# Reading a minibinder's interface with FliS

A tyrosine on a helix of the target sits in the middle of this site, offering a broad aromatic ring to a binder's side chains. The target is the flagellar protein FliS from Rhodobacterales, or possibly one domain of it, and the starting design is a helical minibinder of 94 residues. Every structure and outcome here reflects a computer's prediction of the interface, not a laboratory measurement.

Target sequence: MNVAFARRLYRRTENATAPPVEDPHQIVLTTLSELETALRSLEDAQAHGARYPEASVSRSLTAIYILQSSLDFEQGEDIAANLFRLYEFCRQQVLRAFRGDHDAELGQARTTIGEIASAWREIGPQVRAGGE

Starting design: EEEEEIEELEEELEELLKEFEKKYGKKIADYYGDMIKKRLKEAKEARKEDPDYPPGLIKMELKAALKLLKALLEGDAAKKLFKIFKDLFDEDDQ

Each step makes mutations in the binder and compares the result with the parent sequence, the best design up to that point.

## Step 1

Would dropping E61S+E91F from the panel mean missing a better binder? No, predicted binding declines sharply. Binder E61, on helix 3, forms a salt bridge with target R91 and rests against target L95, while loop residue E91 has no steady contact. The variant has no reliable pose. Serine is short and uncharged, so the loss of that bridge is a plausible cause, though the mutations are not tested apart.

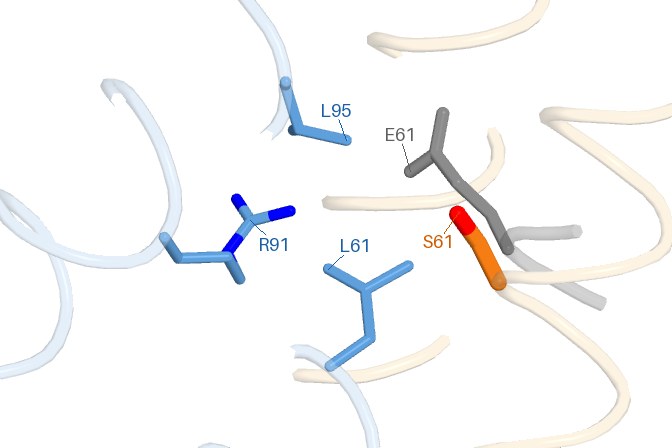
E61S beside target L61, R91 and L95, with the old side chain in gray, the new one in orange and target residues in blue. In every panel, a dashed line is a polar contact in that particular model; the text counts only contacts that most of the models share.

## Step 2

What happens to binding when Y32W+P54A is introduced? It is predicted to fall steeply. In the parent sequence, Y32 on helix 2 lies against target S69, and the loop proline P54 meets target F98 and R99. The variant cannot be placed with confidence. Tryptophan may fit poorly, or alanine may give up the proline's packing and stiffness.

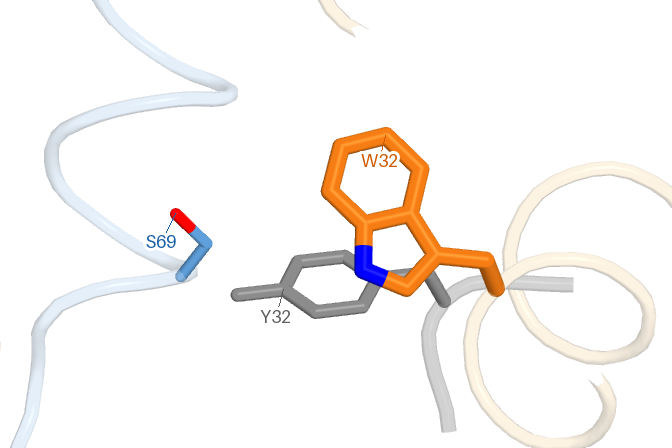
Y32W near target S69, with the variant laid onto the earlier pose.

## Step 3

Is M60R+I84F bad news for binding? Yes, the prediction is much worse. Binder M60, on helix 3, nestles among target E54, V57 and F98, and I84 on helix 4 touches target P24. No dependable pose emerges. Arginine brings a charge to a partly greasy patch, which may be costly, but the bulkier F84 could also contribute.

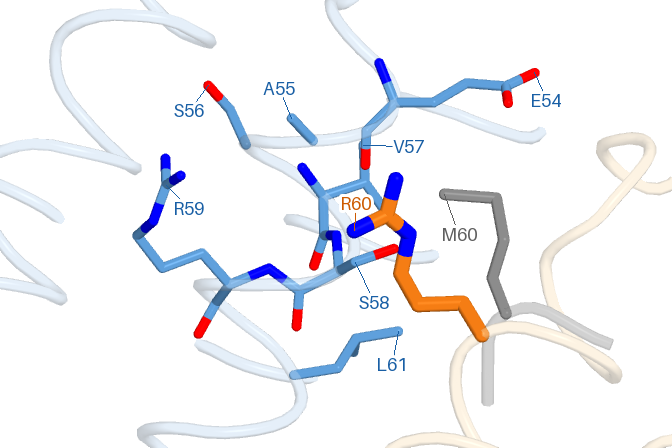
M60R near target E54, V57, S58 and L61, with the variant laid onto the earlier pose.

## Step 4

Would leaving out M35W+L88P mean missing a better binder? Yes, keep it: predicted binding is far stronger. On helix 2, M35 reaches only target Y65, whereas the broad ring of W35 covers Y65, Q68 and S69. In the binder's tail, L88 has no steady partner, but P88 lies against target R59.

The pose shifts, and helix 4 gains packing, with L81 on target I66 and F82 on target Q26 and I27. Wider coverage probably explains the gain, although neither mutation can claim it alone. This design becomes the parent sequence.

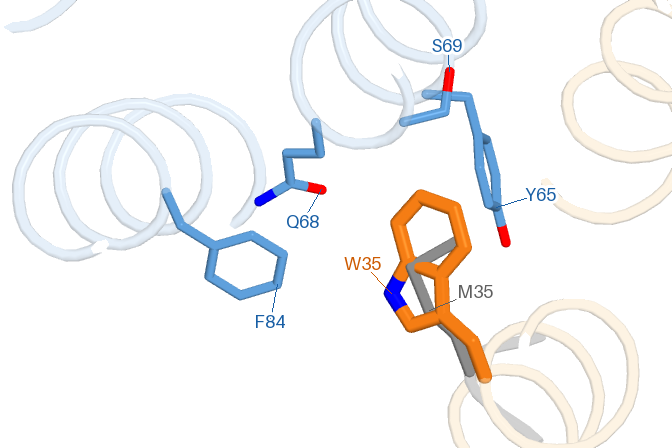
M35W beside target Y65, Q68, S69 and F84.

## Step 5

How does binding respond to E42K+D76G? It is predicted to stay about level. Binder position 42, on helix 2, has no steady contact with either charge. Glycine at loop position 76 removes a negative charge near target E22 but finds no partner. Binder F85 gains a backbone hydrogen bond to target R59, while F82 leaves target Q26 and I27, so gains and losses may cancel. The parent sequence stays.

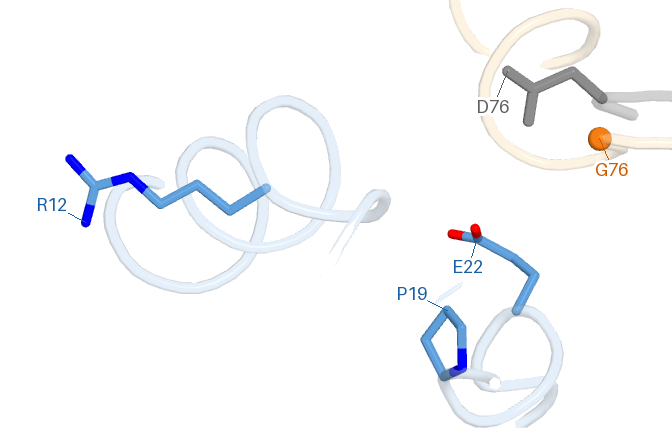
D76G near target R12, P19 and E22.

## Step 6

Does W35K+D76K spell trouble for binding? Yes, a large loss is predicted, with no trustworthy pose. Lysine at binder position 76 might be expected to suit target E22 better than aspartate does. At position 35, however, it replaces the ring spanning target Y65, Q68 and S69 with a thin, charged chain, which is the likelier source of the damage.

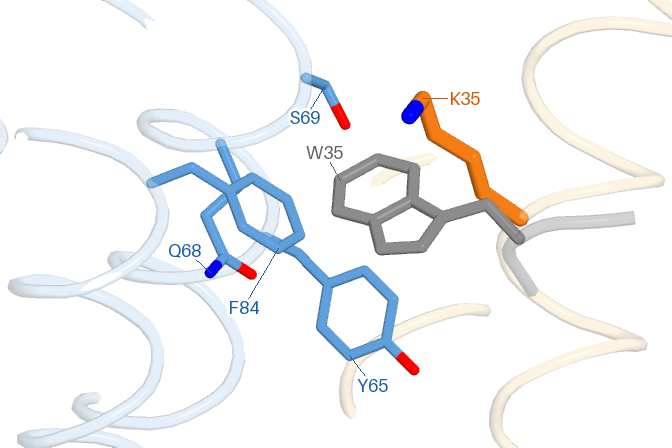
W35K beside target Y65, Q68, S69 and F84.

## Step 7

If F82W+P88I is dropped, is a better binder lost? No, modelled binding is far weaker. In the parent sequence, F82 on helix 4 sits against target Q26, I27 and T30, and P88 against target R59. The variant adopts a different pose, with W82 only grazing target E74 and I88 meeting target W120. Binder L81 and F85 also lose target I66 and T31, respectively. The larger ring or the loss of proline's rigidity may unseat this end of the binder.

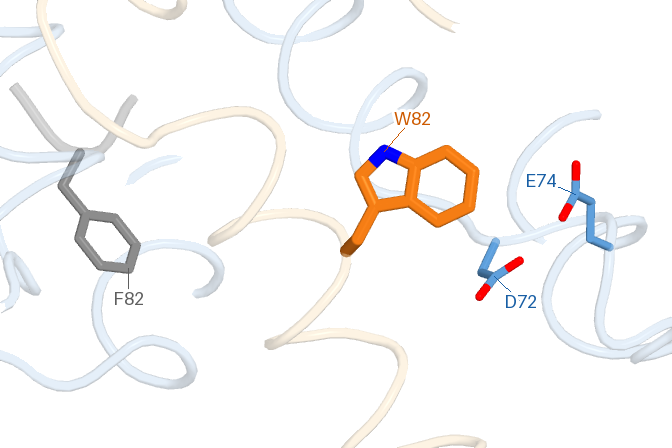
F82W near target D72 and E74, with the old binder laid onto the new pose.

## Step 8

What does L57I+K67A do to binding? Predicted binding drops heavily. Both positions are on helix 3, and position 67 only brushes target T62 before and after. L57 fits against target L95, F98 and R99, but I57 keeps just the last two. The pose moves, and binder E61 loses target L95 as well. Isoleucine branches closer to the backbone than leucine, which suggests that shape matters here as well as greasiness.

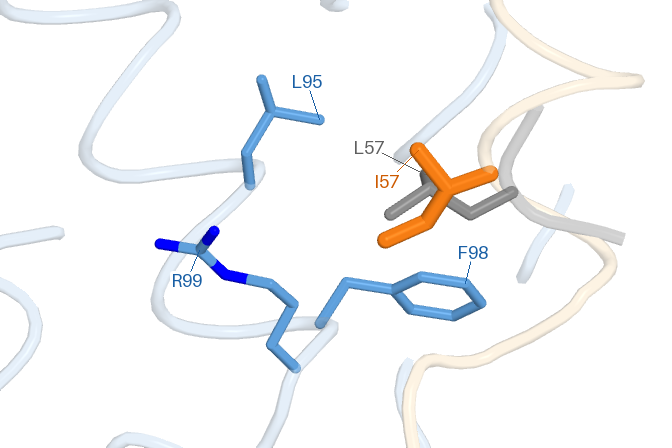
L57I beside target L95, F98 and R99.

## Step 9

Is P54K+D93P bad for binding? Yes, it is computed to be much weaker, and the pose is uncertain. Binder D93, in the tail, has no steady contact to lose. P54 rests on target F98 and R99, and lysine would bring a positive charge near that arginine. Since the alanine variant also fares badly, the proline itself may matter, though both tests include a second mutation.

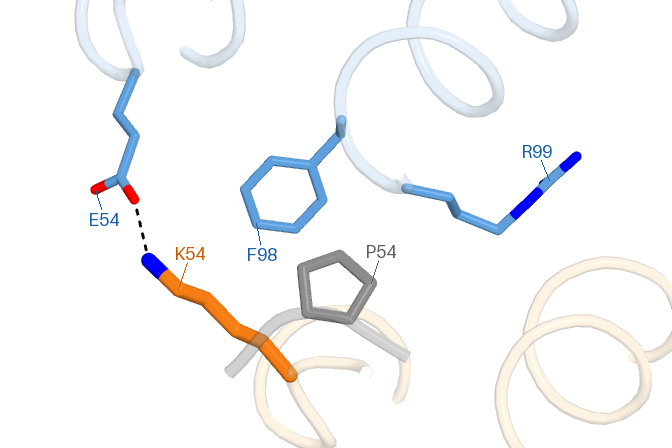
P54K near target E54, F98 and R99.

## Step 10

Would skipping D76L+I84V mean overlooking a better binder? No, it is predicted to bind about the same. Binder L76 trades the repulsion from target E22 for packing on target I27, and V84 gives up a faint touch on target T62. Binder F85 gains a backbone hydrogen bond to target R59, and P88 reaches target A55. Against that, L81 leaves target I66 and F82 leaves target Q26 and I27. This looks like an even exchange, and the parent sequence is unchanged.

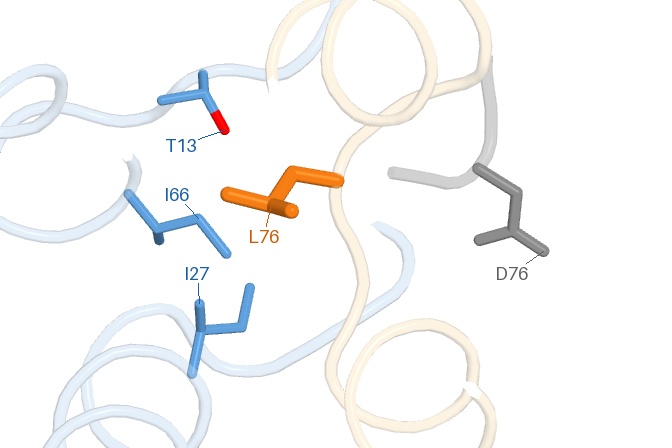
D76L near target T13, I27 and I66, with the old binder laid onto the new pose.

## Step 11

Where does binding go with A64S+G75K? Sharply down, by prediction. On helix 3, S64 keeps alanine's contacts with target L61, T62 and Y65 and adds a hydrogen bond to T62. Loop position 75 has no steady contact either way. The pose shifts, and binder Y32 gains a hydrogen bond to the backbone of target S69. These contacts do not explain the loss, although burying a hydroxyl or restricting a glycine turn could carry a cost.

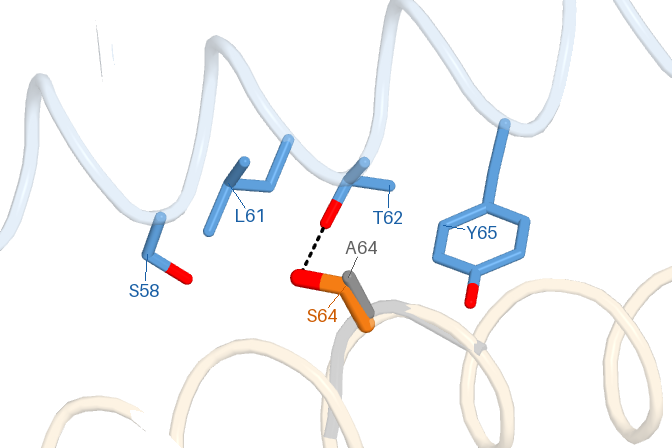
A64S among target S58, L61, T62 and Y65.

## Step 12

Is A46K+Q94Y unwelcome news for binding? Yes, the predicted decline is large, and no convincing pose is found. Binder A46, on helix 2, just skims target R99, while Q94 at the end of the chain has no steady partner. Little contact is given up, so repulsion between the new lysine and target R99 is one possible explanation.

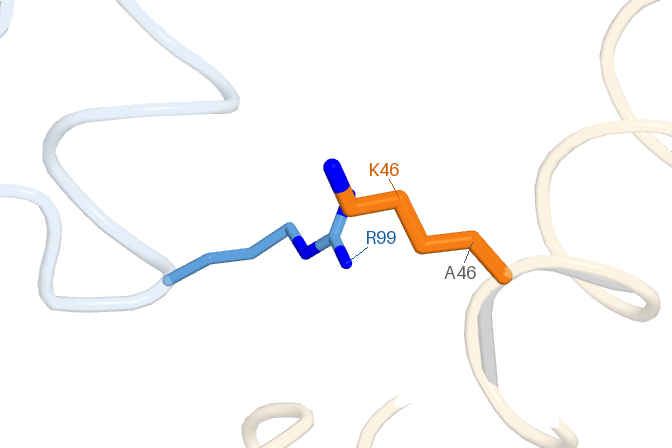
A46K near target R99, with the variant laid onto the earlier pose.

## Step 13

Would cutting A71F+D76G from the panel mean missing a better binder? Yes, keep it: predicted binding improves. On helix 3, A71 has no steady contact, but F71 reaches target I27. G76 replaces the like-charge encounter with target E22 with a hydrogen bond between their backbones. Binder A77 packs against E22, and A78 adds another backbone bond to it and touches target Q26. Meanwhile, L81 leaves target I66 and F82 leaves target Q26 and I27.

D76G brings no gain alongside E42K in step 5, so the phenylalanine may help seat the flexible loop. Both mutations are carried forward into the new parent sequence.

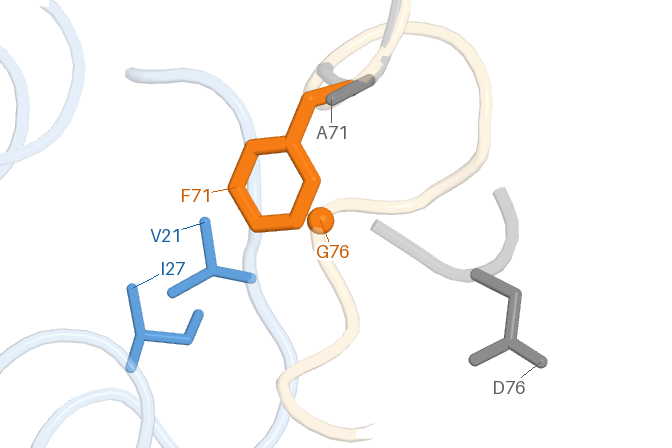
A71F and D76G near target V21 and I27, with the old binder laid onto the new pose.

## Step 14

What becomes of binding after R39M+F85M? It is predicted to weaken greatly, leaving no reliable pose. Binder R39, on helix 2, lies against target Y65 and R91, hydrogen-bonds to Q68 and forms a salt bridge with E88. F85, on helix 4, nestles among target T31, E34, R59, T62, A63 and I66. Methionine supplies neither the charge nor the ring, and removing R39's like-charge pairing with target R91 does not appear to compensate.

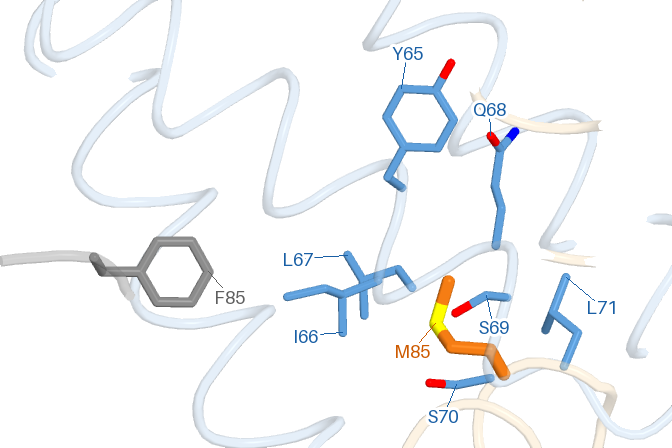
F85M near target Y65, I66, Q68 and S69, with the variant laid onto the earlier pose.

## Step 15

Is D30Q+A46V bad news for binding? No, it is predicted to be neither good nor bad. Position 30, on the binder's helix 2, has no steady contact before or after. V46 packs against target R99 where alanine only skims it, but binder D50 loses its salt bridge to the same arginine. One contact may offset the other, and the parent sequence stands.

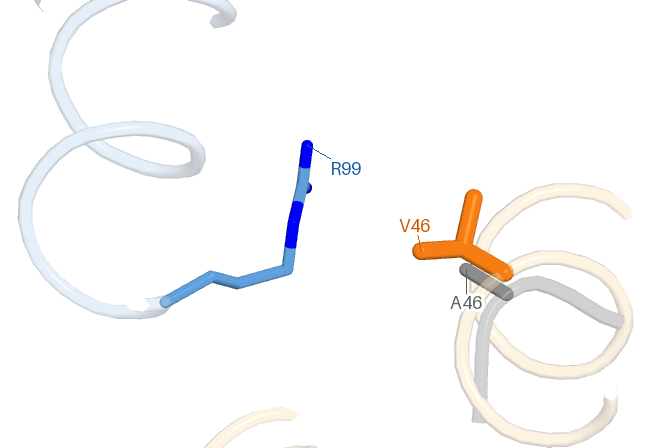
A46V beside target R99.

## Step 16

Does setting G75W+F85H aside forfeit a better binder? No, predicted binding declines. Like glycine, W75 makes only glancing contact with target V21 and E22. H85 holds none of phenylalanine's contacts, suggesting that a smaller, polar ring is a poor substitute. In the shifted pose, binder L81 gains target P24, but F20 and Y24 on helix 1 lose their hold on the target's P19 and P20 loop segment.

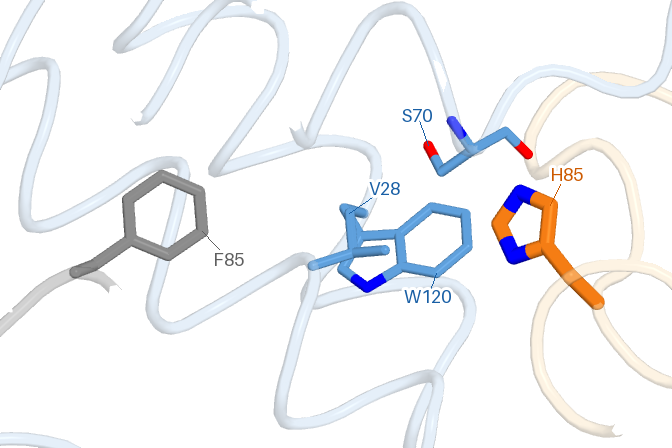
F85H near target V28, S70 and W120, with the old binder laid onto the new pose.

## Step 17

How does binding change with Y24V+F85D? It is expected to decrease. Binder Y24 lies against target P19 and P20, an arrangement that suits an aromatic ring, whereas V24 has no steady contact. D85 also loses its partners, plausibly because a short acid suits a packed pocket beside target E34 poorly. The pose moves: binder F71 gains target I66, but F20 and I28 leave target P19, and I28 also leaves T17.

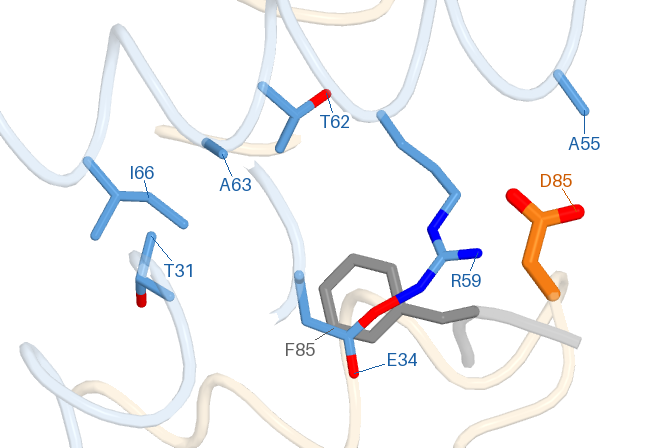
F85D near target T31, E34, R59, T62, A63 and I66.

## Step 18

Is D50P+F85E harmful to binding? Yes, it is predicted to be far weaker, with no settled pose. Proline removes the salt bridge from binder loop residue D50 to target R99, and glutamate replaces the well-packed F85 ring with a charge. Step 15 loses that bridge without a net cost, which points toward position 85, although proline could also distort the loop.

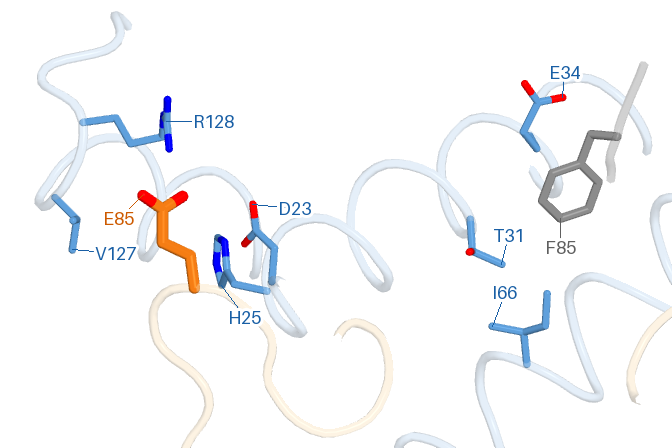
F85E near target T31, E34 and I66, with the variant laid onto the earlier pose.

## What FliS wants from a binder

The best design comes from step 13 and carries M35W+A71F+D76G+L88P. It is predicted to bind far better than the starting design, with a confidently modelled interface.

Final design: EEEEEIEELEEELEELLKEFEKKYGKKIADYYGDWIKKRLKEAKEARKEDPDYPPGLIKMELKAALKLLKFLLEGGAAKKLFKIFKDPFDEDDQ

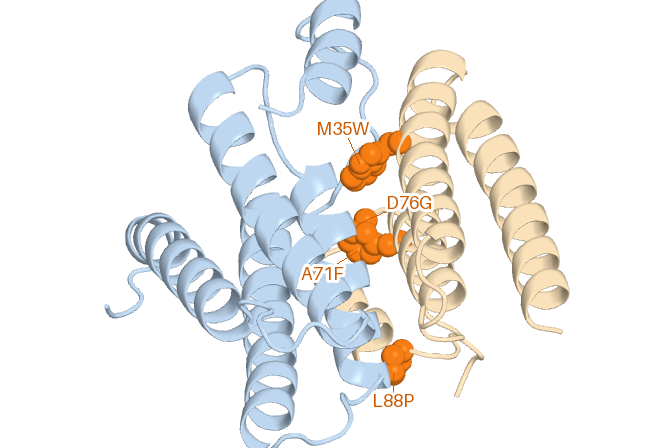
The whole final complex, with the target in pale blue, the binder in pale orange and side chains that differ from the start as orange spheres.

Because the mutations come in pairs, each preference is an inference. Around target Y65, the predictions favor a broad aromatic at binder position 35, alanine at 64, and arginine at 39 to reach target Q68 and E88. Toward target L95, F98 and R99, they favor proline at 54, leucine at 57 and methionine at 60, with glutamate at 61 pairing with target R91.

On the other side of the site, they favor phenylalanine at binder position 85, where every variant with a replacement fares worse, and proline at 88 against target A55 and R59. Phenylalanine at 71 covers target I27, glycine at 76 lets the backbone meet target E22, and aromatics at 20 and 24 rest on the target's proline loop.

The predictions argue against charged side chains at the binder's packing positions 35, 54, 60 and 85, and against lysine near target R99. Above all, they favor preserving the nonpolar fit, since an added hydrogen bond or a relieved repulsion does not reliably improve a design.